# Antibody Fv edits against a Geothrix HPF/RaiA family protein

The target was the HPF/RaiA family ribosome-associated protein from Geothrix.

Target sequence: MRIEVRSSGFTTSEALRAHLERRLGSAIARRADGILRLVVRMRDENGPRGGLDKRCRIEFELRGGPRQVVEAVAGDFYAAVDAASRRLGRAVDRALDRPLG

Starting Fv, numbered sequentially along each chain: VH: EVQLQESGPSLVKPSQTLSLTCSVTGDSIRSNLWSWIRKFPGNKLEYMGYIFLSDTTYYHPSLKSRISITRDTSKNQYYLQLNSVTTEDTATYYCARGQIQYWGQGTSVTVSS VL: DIVLTQSPATLSVTPGDSVSLSCRASQSFQRGFHWYQQKSHESPRLLIKYVSELDSGIPSRFSGSGSGTDFTLSINSVETEDFGMYFCQQTVSPPTTFGGGTKLEIK

Predicted structure:
Amino acid sequence: MRIEVRSSGFTTSEALRAHLERRLGSAIARRADGILRLVVRMRDENGPRGGLDKRCRIEFELRGGPRQVVEAVAGDFYAAVDAASRRLGRAVDRALDRPLG
Amino acid sequence: EVQLQESGPSLVKPSQTLSLTCSVTGDSIRSNLWSWIRKFPGNKLEYMGYIFLSDTTYYHPSLKSRISITRDTSKNQYYLQLNSVTTEDTATYYCARGQIQYWGQGTSVTVSS
Amino acid sequence: DIVLTQSPATLSVTPGDSVSLSCRASQSFQRGFHWYQQKSHESPRLLIKYVSELDSGIPSRFSGSGSGTDFTLSINSVETEDFGMYFCQQTVSPPTTFGGGTKLEIK
Repeated sequence: MRIEVRSSGFTTSEALRAHLERRLGSAIARRADGILRLVVRMRDENGPRGGLDKRCRIEFELRGGPRQVVEAVAGDFYAAVDAASRRLGRAVDRALDRPLG
Repeated sequence: EVQLQESGPSLVKPSQTLSLTCSVTGDSIRSNLWSWIRKFPGNKLEYMGYIFLSDTTYYHPSLKSRISITRDTSKNQYYLQLNSVTTEDTATYYCARGQIQYWGQGTSVTVSS
Repeated sequence: DIVLTQSPATLSVTPGDSVSLSCRASQSFQRGFHWYQQKSHESPRLLIKYVSELDSGIPSRFSGSGSGTDFTLSINSVETEDFGMYFCQQTVSPPTTFGGGTKLEIK
């Protein structure tokens, strides 16, 4: 499995990168063999009211399946990563647990 | 090509700690899931655990109090430590990339007085 | 834990016979089921992944089928190199677990 992390509008800190990898690990490790690639895009959108201006978008490619996307927006990148990672875990479980056919 | 090579002692005394090294070439251990699996006499396989991103680990519940899996990304190596071994820990130990692919050669470990 | 029960424990056959190996799961699932071959003094070799997908380089005489709790590895016309141990594995629910194995031996 390949993992790419890209940021826009800020420079990703090592602490944020480590947090992202921890949350990804918790969410998908048991399914890692079924995932070919992850692309994580984090964007500071500078919302005019603040609050919900940090976006985490996770694009994932499953073995034998189409590419899919999950995302979340929050007031900080740690919260956005947490929410997107939970959504990723659920989406991967649904896709890999479907009947063969 | 990805290659995994186990190394460590072939004989360990009861109550001691078993320490094994997996040396990986052809891939970075930072970007994948890296496992330890053992095969007992009598051909029973047990998945022991893994290390993943940011040192996130999983341990088999029966081993959780005794097992540690760590890594050194600068050496591209990961390690098994199993504390307080007994003769029931006698097995062939495999390192592996993922849960279903690329197994190492295996190293035989005997726990005996 | 999902328990995988393989049967029979030993299967004695003559080269050229066609055989089926059974693996039964304690809980129902559809994917994340795999078959391995292990010959004496070798590492396990992945044969079939995701119930029915042959791994690269595996001869077409091997096939997998099943769903729910019952899974089967079939070998059409056993060859002398096919003798050894066969294990099933599930990767659906942690911890990943293996069956107890079936020994395929010459009659």

All structures and binding effects were predicted rather than measured, so experiments might show something different.

## Design 1: VH Phe52 to Thr and VL Tyr50 to Phe

VH Phe52 in CDR-H2 became Thr, and VL Tyr50 in CDR-L2 became Phe. Their original contacts were unknown because the starting Fv, the first template, could not be placed reliably on the target. The design scored below it and was dropped. Its placement was also uncertain, leaving the loss unexplained.

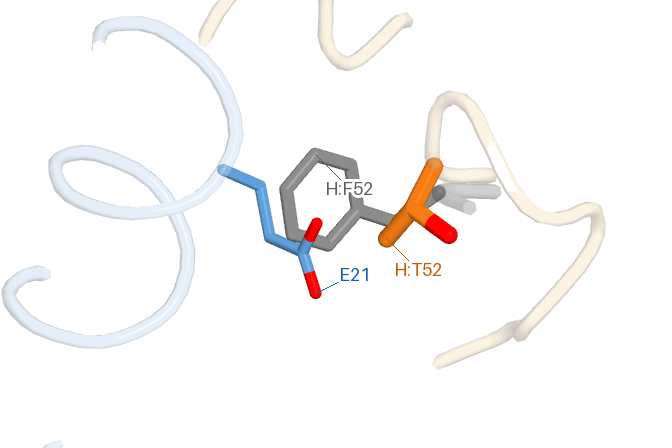
VH Phe52 to Thr near target Glu21, with the old binder laid onto the new pose (old side chain gray, new orange, target blue). The close-ups each come from a single predicted structure, whose polar contacts are dashed; the text counts only contacts that most of the models share.

## Design 2: VH Leu53 to Ala

VH Leu53 in CDR-H2, likewise without assignable contacts, was shortened to Ala. Predicted affinity was lower, and the template stayed. No dependable pose emerged, although the loss suggested that the larger hydrophobic side chain was useful.

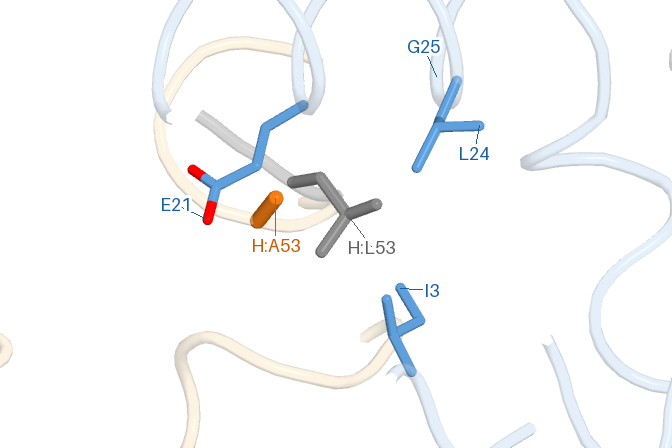
VH Leu53 to Ala, with target Ile3, Glu21, Leu24 and Gly25.

## Design 3: VH Arg30 to Lys and VL Val92 to Asp

VH Arg30 in CDR-H1 became Lys, and VL Val92 in CDR-L3 became Asp; neither had known partners. The design scored above the template and replaced it. VL Asp92 formed a backbone hydrogen bond with target Arg30, despite lying near the similarly charged target Asp97, while VH Lys30 made no consistent contact. That bond may have helped settle the pose, but neither edit was tested alone.

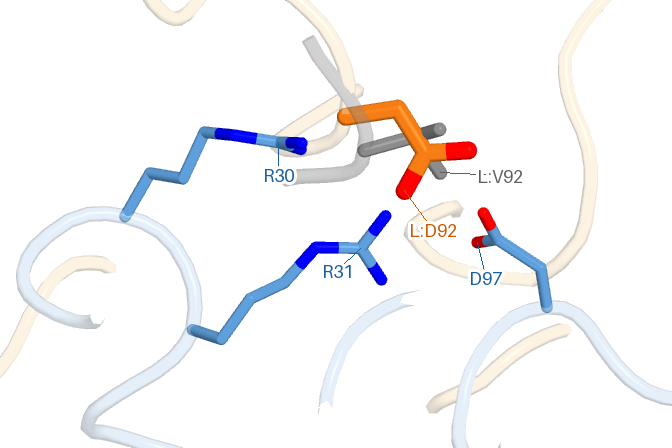
VL Val92 to Asp, with target Arg30, Arg31 and Asp97.

## Design 4: VL Tyr50 to Asn

VL Tyr50, which grazed target Asp33 and Gly34, was changed to Asn. Predicted affinity was far lower, so Tyr was kept. The complex lost its defined pose. Such faint contacts hardly explained the loss, though the ring may have supported the surrounding loops.

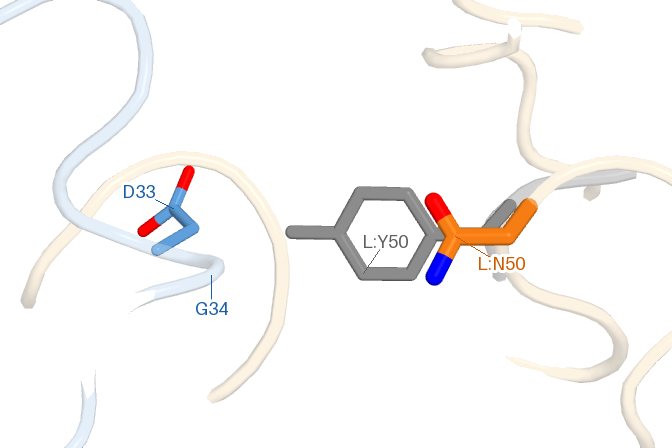
VL Tyr50 to Asn, laid onto the template's pose beside target Asp33 and Gly34.

## Design 5: VH Ser31 to Tyr and VH Thr56 to Val

VH Ser31 in CDR-H1, hydrogen-bonded to the backbone of target Met1, became Tyr. VH Thr56 in CDR-H2, which brushed target Arg22, became Val. With higher predicted affinity, this design became the template. VH Tyr31 packed against target Ile3, and VH Val56 against helical target residues Gly25 and Ser26. Together they apparently outweighed two losses: the contact of VH Leu53 with target Ile3 and the bond from VL Asp92 to target Arg30.

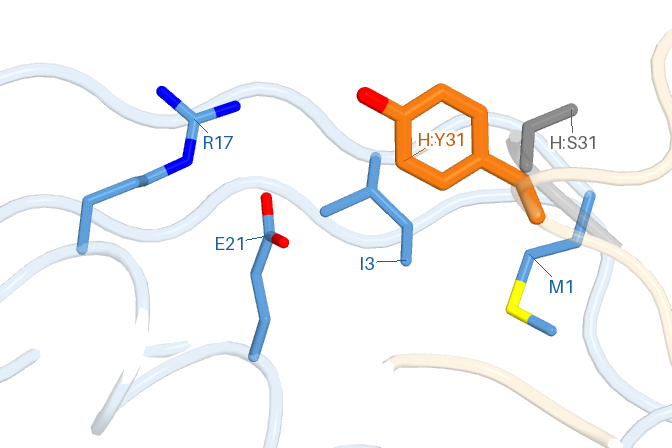
VH Ser31 to Tyr, with target Met1, Ile3, Arg17 and Glu21.

## Design 6: VH Ser28 to Pro

Pro replaced VH Ser28, a CDR-H1 residue with no persistent target contact. The design scored above the template and was carried forward. Pro also stayed off the target, but VL Arg31 gained packing against target Leu96. Proline restricts the backbone, so it may have helped indirectly by stiffening CDR-H1.

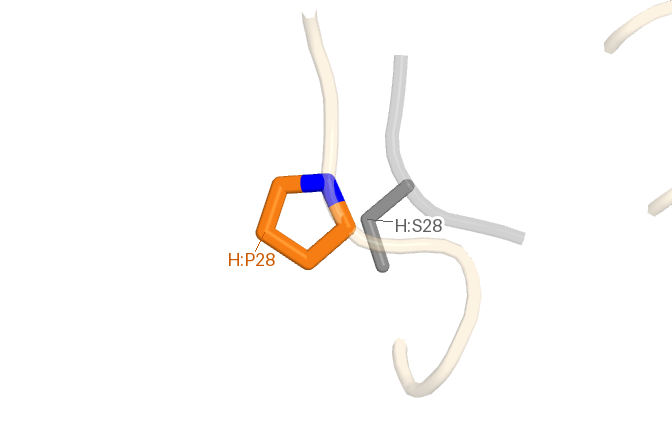
VH Ser28 to Pro, with no target residue close enough to draw.

## Design 7: VH Ser54 to Trp

VH Ser54 in CDR-H2, which rested against target Arg22, was enlarged to Trp. This design scored far below the template and was discarded. It could no longer be placed reliably, probably because the indole was too bulky so close to the helix.

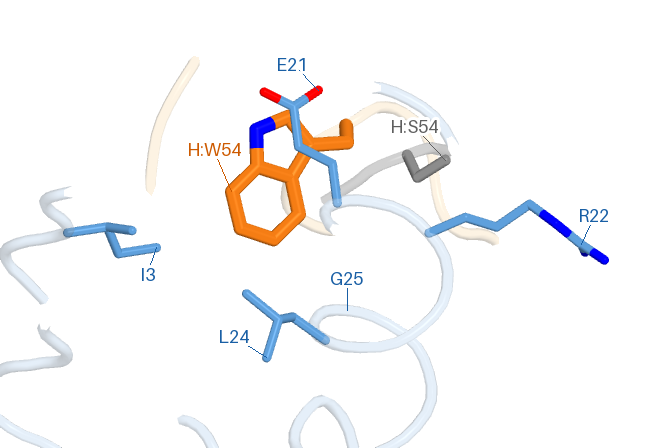
VH Ser54 to Trp, with target Ile3, Glu21, Arg22, Leu24 and Gly25.

## Design 8: VL Thr96 to Val

VL Thr96 in CDR-L3, which lacked a stable target contact, became Val. Predicted affinity was essentially unchanged, and Thr stayed. The similarly shaped Val found no partner either, suggesting that the hydroxyl mattered little.

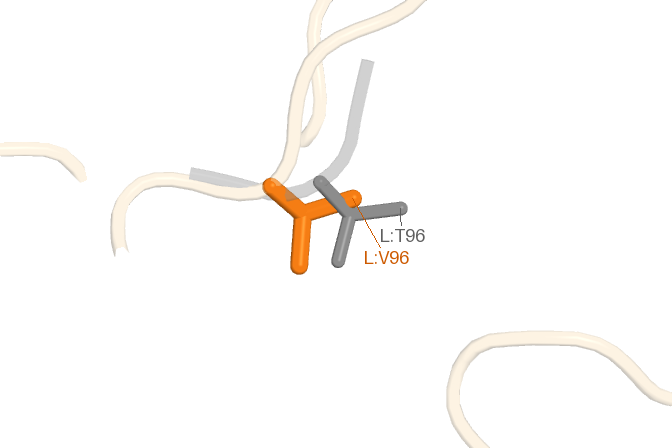
VL Thr96 to Val, with no target residue near enough to show.

## Design 9: VH Tyr50 to Glu and VH Phe52 to Val

In CDR-H2, VH Tyr50 became Glu and VH Phe52 became Val. The tyrosine had touched target Ala29, and the phenylalanine had covered target Met1, Gly25, Ile28, Ala29 and Ala32. Predicted affinity was far lower, and neither edit was kept. The pose became uncertain. Removing two rings and adding a charge probably suited this nonpolar patch poorly, though the effects could not be separated.

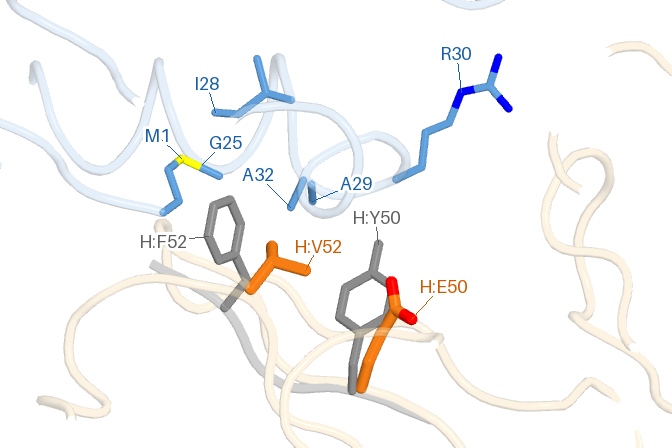
VH Tyr50 to Glu and Phe52 to Val, laid onto the template's pose with target Met1, Gly25, Ile28, Ala29, Arg30 and Ala32.

## Design 10: VH Leu33 to Met and VH Leu53 to Ile

VH Leu33 in CDR-H1, lying against target Ala32, became Met, while VH Leu53, against target Glu21 and Gly25, became Ile. The pair scored far below the template and was rejected. No reliable pose remained. Both edits preserved hydrophobicity, so side-chain shape probably mattered at one or both sites.

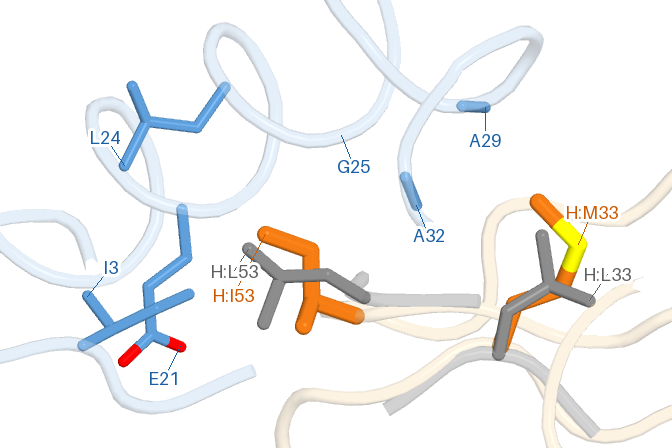
VH Leu33 to Met and Leu53 to Ile, with target Ile3, Glu21, Leu24, Gly25, Ala29 and Ala32.

## Design 11: VL Gly32 to His

VL Gly32 in CDR-L1, which had no lasting target contact, became His. Predicted affinity was higher, making this the template. His packed against target Arg31 and hydrogen-bonded to target Asp97 and the backbone of target Leu96, probably filling unused space with a suitably polar ring.

Elsewhere, VH Leu53 reached target Ile3 and Leu24, and VH Ser54 traded packing on target Arg22 for a hydrogen bond to target Glu21. VL Gln30 lost its packing against target Asp97.

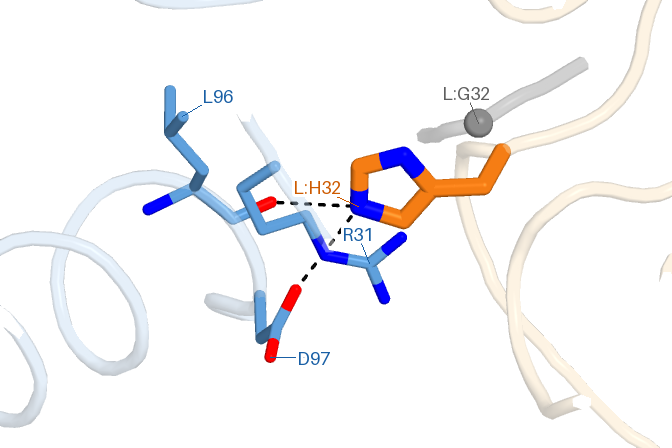
VL Gly32 to His, with target Arg31, Leu96 and Asp97.

## Design 12: VL Gln30 to Lys

Lys replaced VL Gln30, a CDR-L1 residue that skimmed target Pro99. The design scored above the template and succeeded it. Lys touched target Pro99 and Leu100 only lightly. VH Ser54 and Val56 gained packing on target Arg22 and Ser26, respectively, while VH Leu33 lost target Ala29 and VH Leu53 lost target Ile3 and Leu24. These mixed changes did not clearly explain the gain.

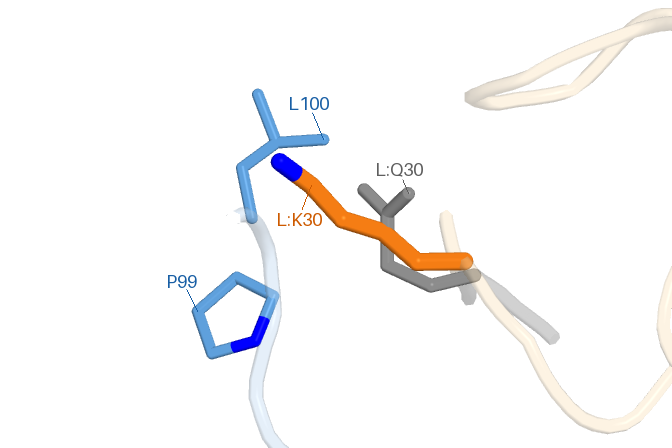
VL Gln30 to Lys, with target Pro99 and Leu100.

## Design 13: VH Ser54 to Gly

VH Ser54, then packed against target Glu21 and Arg22, was reduced to Gly. Predicted affinity was higher, and the edit entered the template. Gly only grazed those residues, but VH Leu33 regained target Ala29, and VH Leu53 regained target Ile3 and Leu24. Removing the side chain probably let the loop settle against the helix, consistent with the large loss for Trp.

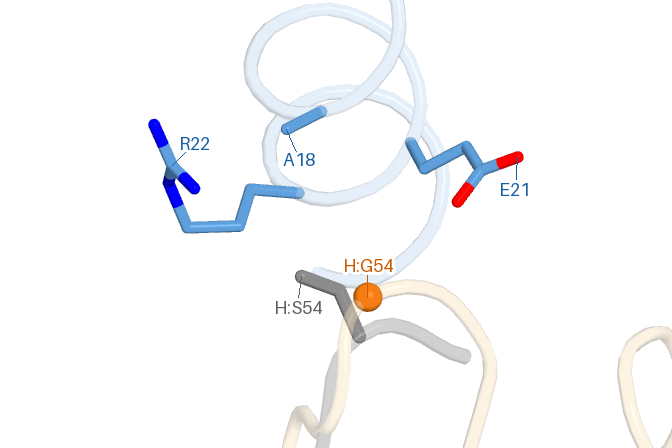
VH Ser54 to Gly, with target Ala18, Glu21 and Arg22.

## Design 14: VL Glu53 to Asp

VL Glu53 in CDR-L2, salt-bridged to target Arg63, was shortened to Asp. The design scored about level with the template, which was retained. Asp made no regular target contact, implying that the bridge contributed little.

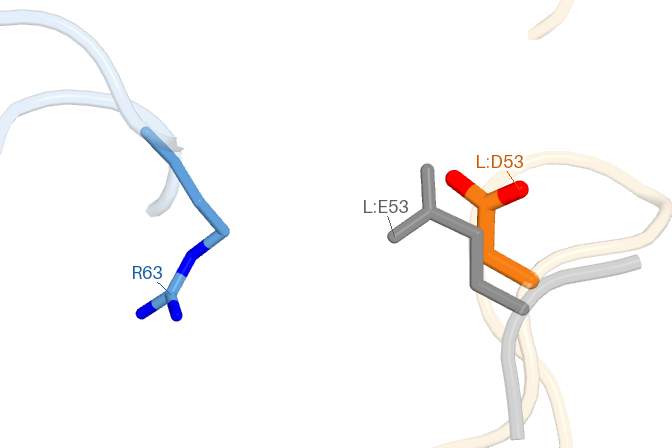
VL Glu53 to Asp, with target Arg63.

## Design 15: VH Leu53 to Ile and VL Glu53 to Ala

VH Leu53, touching target Ile3, Glu21, Leu24 and Gly25, became Ile, and VL Glu53, paired with target Arg63, became Ala. Predicted affinity barely moved, and the template stood. Ile kept only target Glu21, Ala had no steady partner, and VL Val51 lost target Leu100. The contacts did not explain this tolerance. It pointed toward VH Met33, or the combination, as the problem in design 10, although the templates differed.

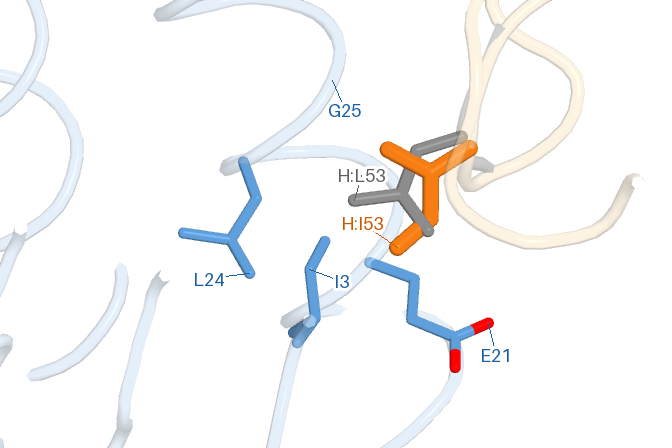
VH Leu53 to Ile, with target Ile3, Glu21, Leu24 and Gly25.

## Design 16: VH Tyr31 to Trp

VH Tyr31, which lay against target Ile3 and hydrogen-bonded to target Arg17, became Trp. The design scored about the same as the template and was not adopted. Trp kept the packing without the bond, while VH Leu53 lost target Ile3 and Gly25. Either aromatic ring seemed adequate.

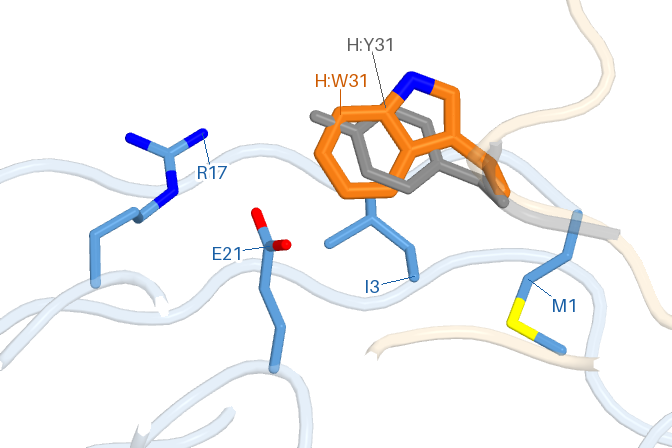
VH Tyr31 to Trp, with target Met1, Ile3, Arg17 and Glu21.

## The retained edits and what the predictions favored

Design 13 was the best overall, with a confidently modelled interface and far higher predicted affinity than the starting Fv. It carried VH Pro28, Lys30, Tyr31, Gly54 and Val56, and VL Lys30, His32 and Asp92.

Final sequence: VH: EVQLQESGPSLVKPSQTLSLTCSVTGDPIKYNLWSWIRKFPGNKLEYMGYIFLGDVTYYHPSLKSRISITRDTSKNQYYLQLNSVTTEDTATYYCARGQIQYWGQGTSVTVSS VL: DIVLTQSPATLSVTPGDSVSLSCRASQSFKRHFHWYQQKSHESPRLLIKYVSELDSGIPSRFSGSGSGTDFTLSINSVETEDFGMYFCQQTDSPPTTFGGGTKLEIK

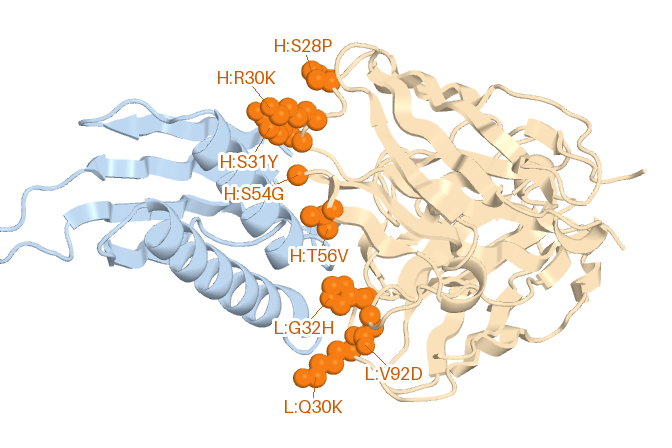
The final complex, with the target pale blue, the binder pale orange and side chains differing from the start as orange spheres.

The predictions favored hydrophobic VH side chains over the target's N-terminus and its surface from Glu21 to Ala32: aromatics at 31, 50 and 52, Leu at 33, Leu or Ile at 53, and Val at 56. Gly at VH 54 and Pro at VH 28 appeared to support that fit. Around it, VH Lys30 formed a salt bridge with target Glu21, and VH Gln99 and Ile100 made backbone hydrogen bonds with target Asp33.

In VL, they favored polar residues: His32 bonding to target Arg31, Leu96 and Asp97, Asp92 pairing with target Arg31, and Lys30 beside target Pro99. VL Tyr50, finally resting against target Arg63, was worth keeping, whereas the salt bridge from VL Glu53 seemed dispensable. The predictions argued against bulk at VH 54, Ala at VH 53, Asn at VL 50, removing both rings at VH 50 and 52, and combining VH Met33 with Ile53.